# Fitting a nanobody to a DUF424 protein

A helix-borne phenylalanine, with a tyrosine as its neighbour, stands out in an otherwise strand-rich site on the DUF424 family protein from Methanomicrobium. This protein is the target, and the binder is a 113-residue nanobody. Every structure and binding outcome described here comes from computational prediction, with nothing measured in a laboratory.

Target sequence: MYLKIYRIDGIEKIVAACDQELINKTISEGDIEITVSDKFYGTDIATEDELIGALNRVNNANLVGKRVISIASKCGAISEENCLYINGIPHIQIL

Starting nanobody: QVQLVESGGGLVQPGRSLRLSCAASGYEAIVGPLAWYRQAPGKQRELVASITYDGLKNYADSVKGRFTISRDNGKNTVYLQMNSLKPEDTAVYYCNVLGTDYWGQGTQVTVSS

A model of the two together, with the target as the first chain:
């Protein structure tokens, strides 16, 4: 999976993570469209433990994909029922 | 350094349109989700609309169908197109990096006869 942590004034503030196969794809259903840009999610491969660690340190996260969402759900960062599903692909913004 | 600068506010008659802009600077801030909030006199600040870097939009129920948020990642600018304005839309509108304490100075929108 791809994982990027954004720092604002030297402090980790935003986590972006996506399933690896989704990178640079556009996902759409009806009037909803997202683009899983490598400019946002980065190109750095991360482990499950690295994602869990990032979600424990940072509350603001943007997560897309079944694998990333499953990991975040199992570690208690989210509930899968609160995700928006776009053509069967889960997406959630945590604030 | 994170900076958010709103513009485009003004005094308009009901039923008219305005377009707000928020120019973002500071690389770490401009890739995050951006939001418009508003605060009317004597009321709490409320979320109006948000947009993620990847283009997922959310709106408050009170503005759905009338307001449109958009984002130009090439210009690091987020927009709020406000159509069919009502007196109830009168407020100071703030740009925010969603989930953070980074705010612009605000721009006044007044809808009055």
């Amino acid at each position: 999976m791809y994982l990027k942590i954004y720092r604002i004034d030297g402090i980790e503030k935003i986590v972006a993570a996506c399933d690896q196969e989704l990178i640079n794809k556009t996902i759409s259903e009806g009037d909803i469209e997202i683009t899983v840009s490598d400019k946002f999610y980065g190109t750095d491969i991360a482990t499950e433990d690295e994602l869990i660690g990032a979600l424990n340190r940072v509350n603001n996260a943007n997560l897309v994909g079944k694998r990333v969402i499953s990991i975040a759900s199992k570690c208690g960062a989210i509930s899968e029922e609160n995700c928006l599903y776009i053509n069967g692909i889960p997406h959630i913004q945590i604030l | 350094q994170v900076q958010l600068v709103e513009s485009g506010g003004g005094l308009v008659q009901p039923g008219r349109s305005l377009r707000l802009s928020c120019a973002a600077s500071g690389y770490e801030a401009i890739v995050g989700p951006l939001a418009w909030y508003r605060q009317a006199p004597g009321k709490q600040r409320e979320l109006v609309a948000s947009i993620t870097y990847d283009g997922l939009k959310n709106y408050a129920d009170s503005v759905k169908g009338r307001f449109t948020i958009s984002r130009d990642n090439g210009k690091n600018t987020v927009y709020l197109q406000m159509n069919s304005l009502k007196p109830e839309d009168t407020a100071v509108y703030y740009c925010n990096v969603l989930g953070t304490d980074y705010w612009g100075q605000g721009t006044q929108v007044t809808v009055s006869s």

Residues are numbered sequentially along each chain, without an antibody numbering scheme. Each step mutates the incumbent, the best design so far, and is judged against it. Mutated residues always belong to the nanobody, whose binding loops are CDR1, CDR2 and CDR3.

1. What do E28K, G99Q and T100S do together? E28 in CDR1 rests on the target's R7 and I8, while in CDR3, G99 grazes target N60 and L95, and T100 grazes I8 and N60. Predicted affinity is much lower, and the variant has no dependable binding pose. A lysine near R7 could be repelled, but the three mutations cannot be separated.

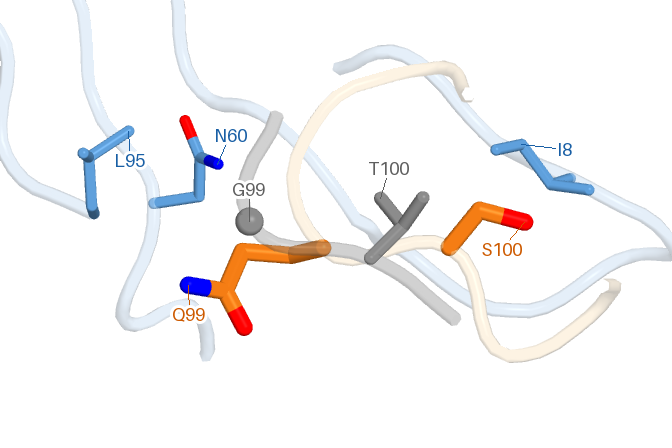
G99Q and T100S near target I8, N60 and L95, with old side chains gray, new ones orange and target residues blue. Throughout, dashed lines are the polar contacts of just the one model drawn; the text follows the consensus of the predictions, so the two can differ.

2. What follows from D54L in CDR2? The aspartate lies against target I34 and T35, pairs its backbone with that of T35, and hydrogen bonds to Y41. The predicted effect is strongly negative, leaving the complex uncertain. A leucine side chain cannot hydrogen bond, which suggests that this spot needs a polar group despite the nearby isoleucine.

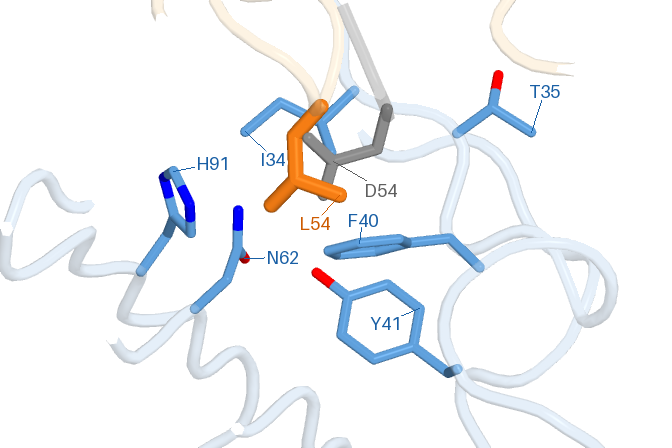
D54L among target I34, T35, F40, Y41, N62 and H91.

3. How does the combination of E28M, L56I and Y102L fare? E28 meets target R7 and I8, L56 in CDR2 nestles against I34, L84 and H91, and Y102 in CDR3 leans on I8 and hydrogen bonds to D9. Predicted affinity is far lower, with no reliable placement. Leucine lacks the tyrosine's ring and hydroxyl, although any of the mutations could be responsible.

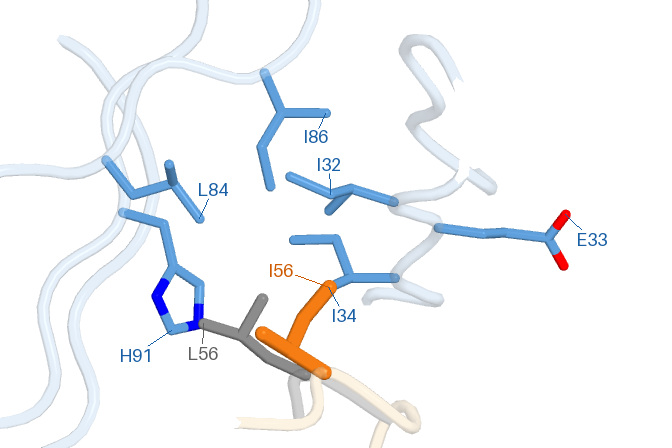
L56I overlaid on the earlier pose, beside target I32, I34, L84 and H91.

4. What about E28D, P33I and D54K? E28 contacts target R7 and I8, P33 in CDR1 brushes I14, N60 and Q93, and D54 engages I34, T35 and Y41. The set has a large negative predicted effect, and its contacts cannot be trusted. One suspect is the long, positive lysine in a space that held a short aspartate.

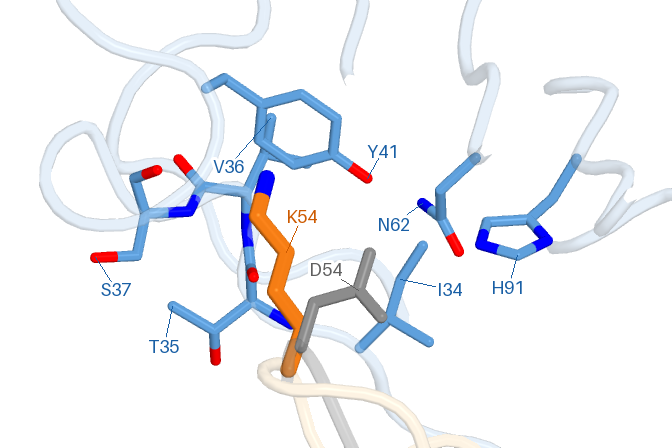
D54K overlaid on the earlier pose, with target I34, T35, Y41, N62 and H91.

5. What happens with Y53S, at a CDR2 tyrosine that lies against target S37, K39 and F40? Predicted affinity is much lower, and no clear arrangement of the two proteins emerges. Serine keeps a hydroxyl but gives up the ring, so the likely cost is the broad surface that covered F40.

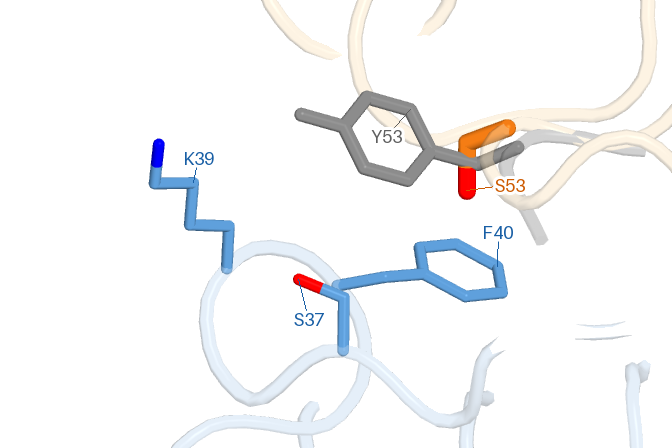
Y53S overlaid on the earlier pose, near target S37, K39 and F40.

6. What does L56I do alone, given that the leucine contacts target I34, L84 and H91? The predicted effect is strongly negative, and the pose becomes doubtful. Isoleucine is just as large but branches closer to the backbone, so shape probably matters as well as hydrophobicity. This mutation could account for step 3 by itself.

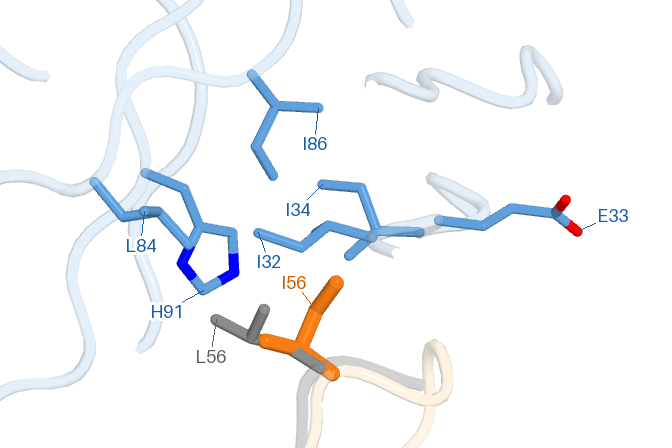
L56I overlaid on the earlier pose, among target I34, L84, I86 and H91.

7. How do G32N, Y53H, G55P and Y102L act together? G32 skims target I14 and G55 skims E33 and I34, while Y53 meets S37, K39 and F40, and Y102 meets I8 and D9. Predicted affinity is far lower, without a convincing complex. Glycine permits backbone shapes that other residues resist, proline especially, so loop distortion is one possible cause.

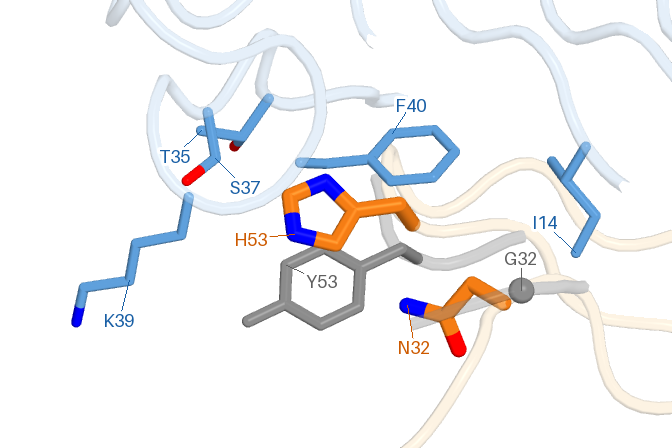
Y53H and G32N overlaid on the earlier pose, with target I14, S37, K39 and F40.

8. What comes of Y27Q, E28P, P33I and Y102F? Y27 lightly touches target K4 and K39, as P33 does I14, N60 and Q93; E28 sits on R7 and I8, and Y102 engages I8 and D9. The predicted effect is negative, and the placement is unsure. Moving a proline within CDR1 may reshape the loop, but no mutation is isolated.

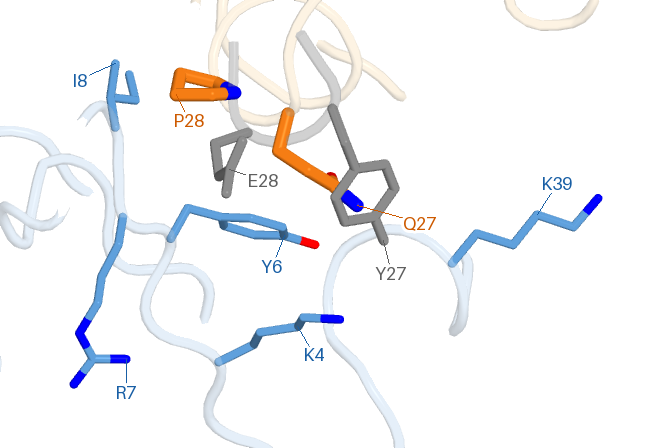
E28P and Y27Q overlaid on the earlier pose, near target K4, Y6, R7, I8 and K39.

9. What does L98I change? This CDR3 leucine presses on target L95, and its backbone hydrogen bonds to N60. Predicted affinity is lower, with no pose firm enough to interpret. Branching next to the backbone might disturb either the fit against L95 or the geometry of that bond.

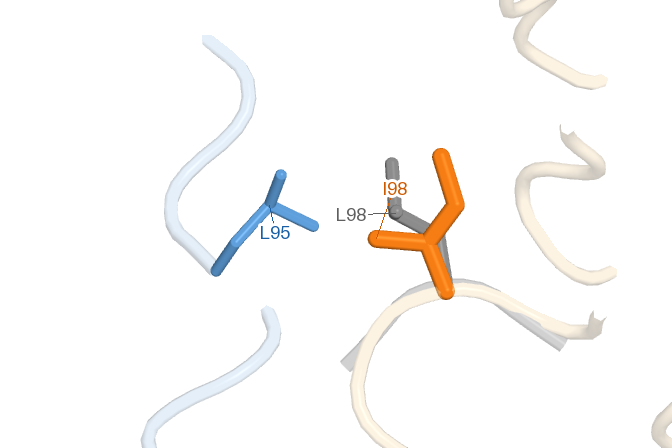
L98I beside target L95.

10. What results from D54N, which puts an amide in place of the acid contacting target I34, T35 and Y41? Predicted affinity is higher, and this variant becomes the incumbent. N54 keeps the I34 contact and the bonds to T35 and Y41, and adds hydrogen bonds to target N62 and H91. Elsewhere, nanobody T52 settles on target Q93, and nanobody Y53 loses its packing against K39. Asparagine is about the size of aspartate but is neutral and can donate as well as accept hydrogen bonds, which probably suits this polar cluster.

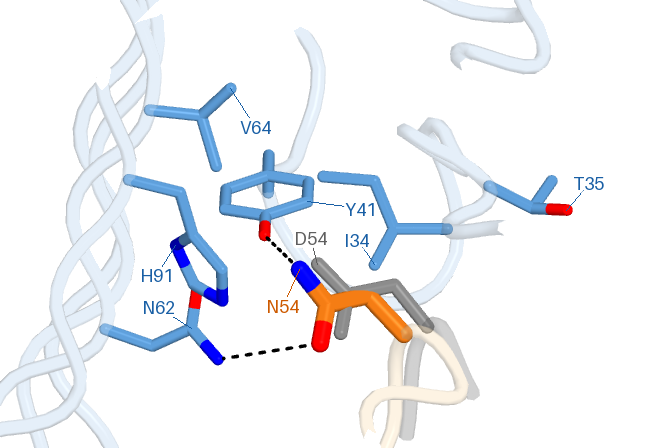
D54N among target I34, T35, Y41, N62, V64 and H91.

11. How does Y53H fare on its own, now that the tyrosine's main partner is target F40? It has a large negative predicted effect and yields no trustworthy pose. The smaller, more polar histidine ring may cover F40 less well in this version of the loop.

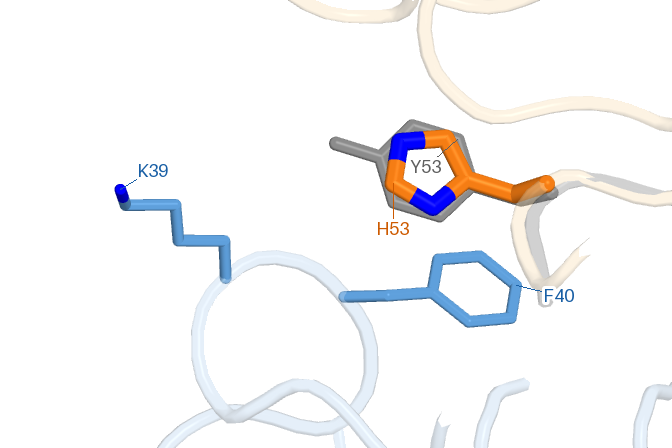
Y53H overlaid on the earlier pose, next to target K39 and F40.

12. What is the effect of T52S, which takes a methyl group from the CDR2 threonine resting on target Q93? Predicted affinity is lower. S52 only grazes target N62 and Q93, and nanobody N54 loses its hydrogen bond to N62. Position 52 seems to need more bulk than serine offers to reach Q93.

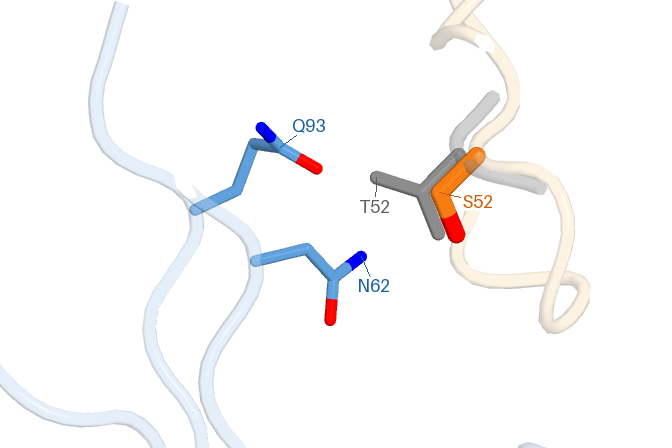
T52S beside target N62 and Q93.

13. What about E28R, at a glutamate that in the incumbent only brushes target Y6? The predicted effect is strongly negative, and the binding mode is unresolved. So faint a contact does not explain the result. Longer-range repulsion from the target's R7 and K13 is one possibility.

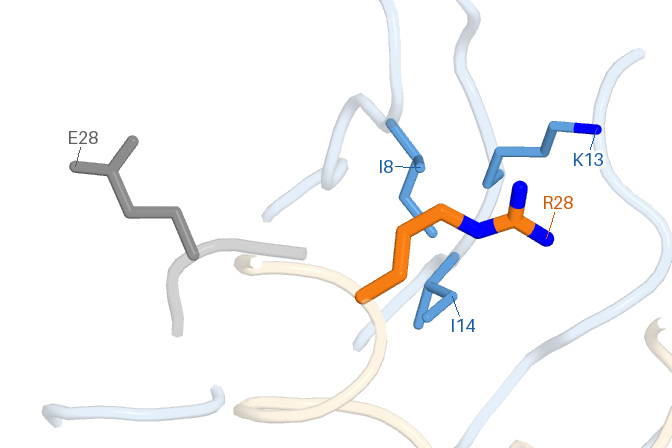
E28R overlaid on the earlier pose, near target I8, K13 and I14.

14. What do P33I, T52N, Y53F and N54D produce? P33 skims target N60, Q93 and L95, T52 meets Q93, Y53 meets F40, and N54 touches I34 while bonding to T35, Y41, N62 and H91. Predicted affinity is much lower, with no dependable complex. Reversing step 10 plausibly contributes, though the share of each mutation is unknown.

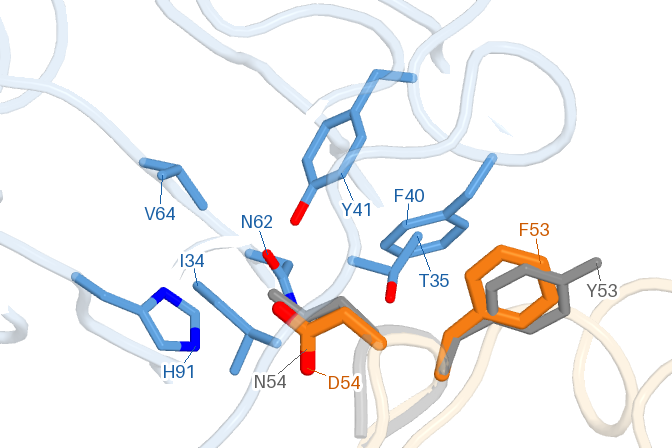
N54D and Y53F overlaid on the earlier pose, with target T35, F40, Y41, N62 and H91.

15. How does the set I30L, T52L, Y53H and L98H compare? I30 has no steady target contact, while T52, Y53 and L98 lie against target Q93, F40 and L95, respectively. The predicted effect is positive, and all four mutations pass into the incumbent. L52, H53 and H98 keep those partners, and the H98 backbone hydrogen bonds to target N60. Nanobody V2 and P33 gain packing against I8 and N60, respectively, although N54 loses its bond to N62. The wider contact may explain the gain, but no single mutation can be credited. Y53H was strongly negative alone, so its companions apparently either accommodate it or outweigh its cost.

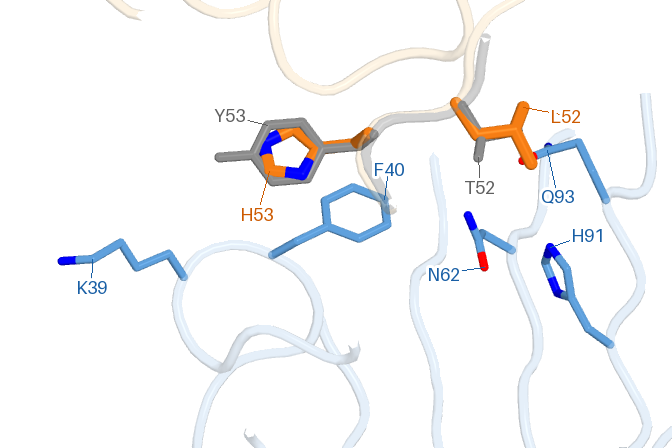
T52L and Y53H with target K39, F40, N62, H91 and Q93.

16. What follows from V31M, L52N and V97I? V31 in CDR1 contacts target Y6 and F40, L52 rests on Q93, and V97 just reaches I8. Predicted affinity is higher, and all three are carried forward. M31 keeps both aromatic partners, N52 stays on Q93 and adds a hydrogen bond to target H91, and I97 remains marginal. Nanobody N54 trades its H91 bond for one to N62 and now bonds to the T35 backbone through its side chain, while nanobody Y102 gains packing against D9. A flexible methionine against the rings and a rearranged polar network are both plausible contributors.

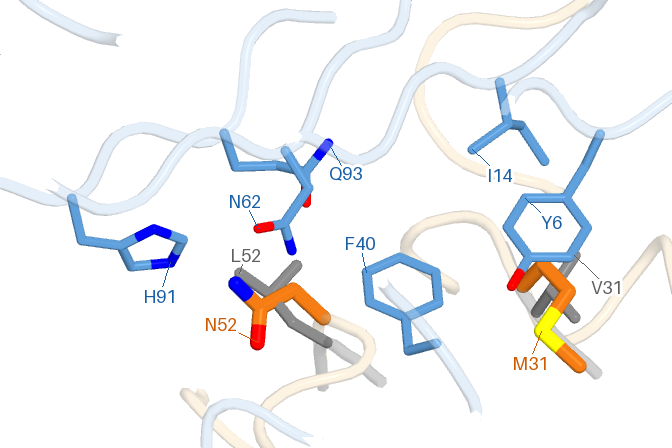
V31M and L52N with target Y6, I14, F40, N62, H91 and Q93.

17. What happens with G32D, N54D, L56I and T100S? G32 and T100 graze target I14 and N60, respectively, L56 sits on L84, and N54 touches I34 and bonds to T35, Y41 and N62. The predicted effect is strongly negative, leaving no credible pose. Steps 6 and 10 cast suspicion on L56I and N54D, though neither is isolated here.

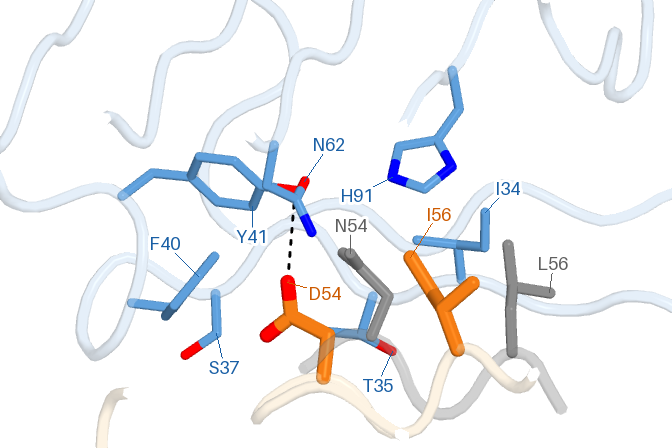
N54D and L56I among target I34, T35, Y41, N62 and H91.

18. How do N52K, N54Q and L56P play out? N52 engages target H91 and Q93, N54 engages I34, T35, Y41 and N62, and L56 contacts L84. Predicted affinity is far lower, and the nanobody cannot be placed with assurance. Longer side chains may overshoot the asparagines' partners, and proline may distort CDR2.

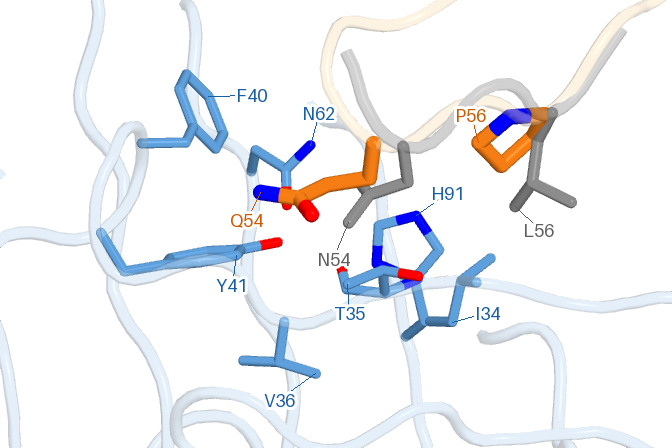
N54Q and L56P overlaid on the earlier pose, with target I34, T35, Y41, N62 and H91.

The best design overall comes from step 16 and differs from the start by I30L, V31M, T52N, Y53H, D54N, V97I and L98H. Its predicted affinity is much higher than the starting nanobody's, and its interface is modelled with confidence.

Final nanobody: QVQLVESGGGLVQPGRSLRLSCAASGYEALMGPLAWYRQAPGKQRELVASINHNGLKNYADSVKGRFTISRDNGKNTVYLQMNSLKPEDTAVYYCNIHGTDYWGQGTQVTVSS

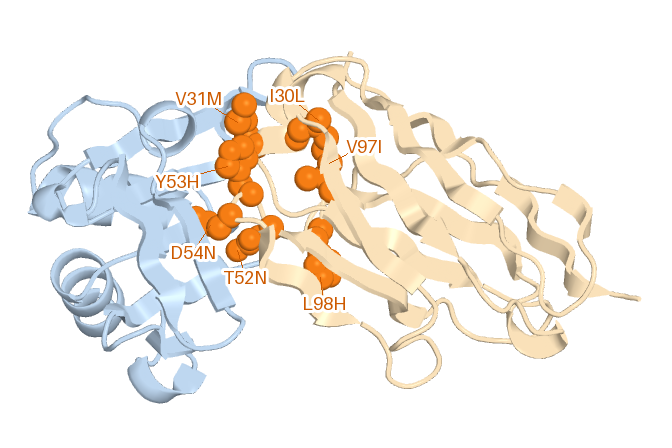
The whole final complex, with the target pale blue, the nanobody pale orange and side chains that differ from the start as orange spheres.

The predictions favor a closely fitted CDR2. The clearest preference is for a short, neutral amide at nanobody position 54, where asparagine bonds to the target's T35 backbone, Y41 and N62. Position 56 favors leucine against target L84. Position 53 appears to need a ring against F40, with histidine succeeding only alongside other mutations. Position 52 needs enough bulk to meet Q93, and asparagine there also reaches H91.

Around this core, the favored design sets hydrophobic M31 against target Y6 and F40, P33 against N60, Q93 and L95, and H98 against L95 with a backbone bond to N60. Its Y102 and framework V2 both engage target I8 and D9. These choices rest on modelled contacts and grouped mutations, so they are less certain.

The predictions argue against leucine or a return to aspartate at 54, serine at 52 or 53, isoleucine at 56 or 98, and arginine at 28, where no variant that gives up the glutamate comes out ahead. On this target, even a swap between similar side chains can change predicted affinity sharply.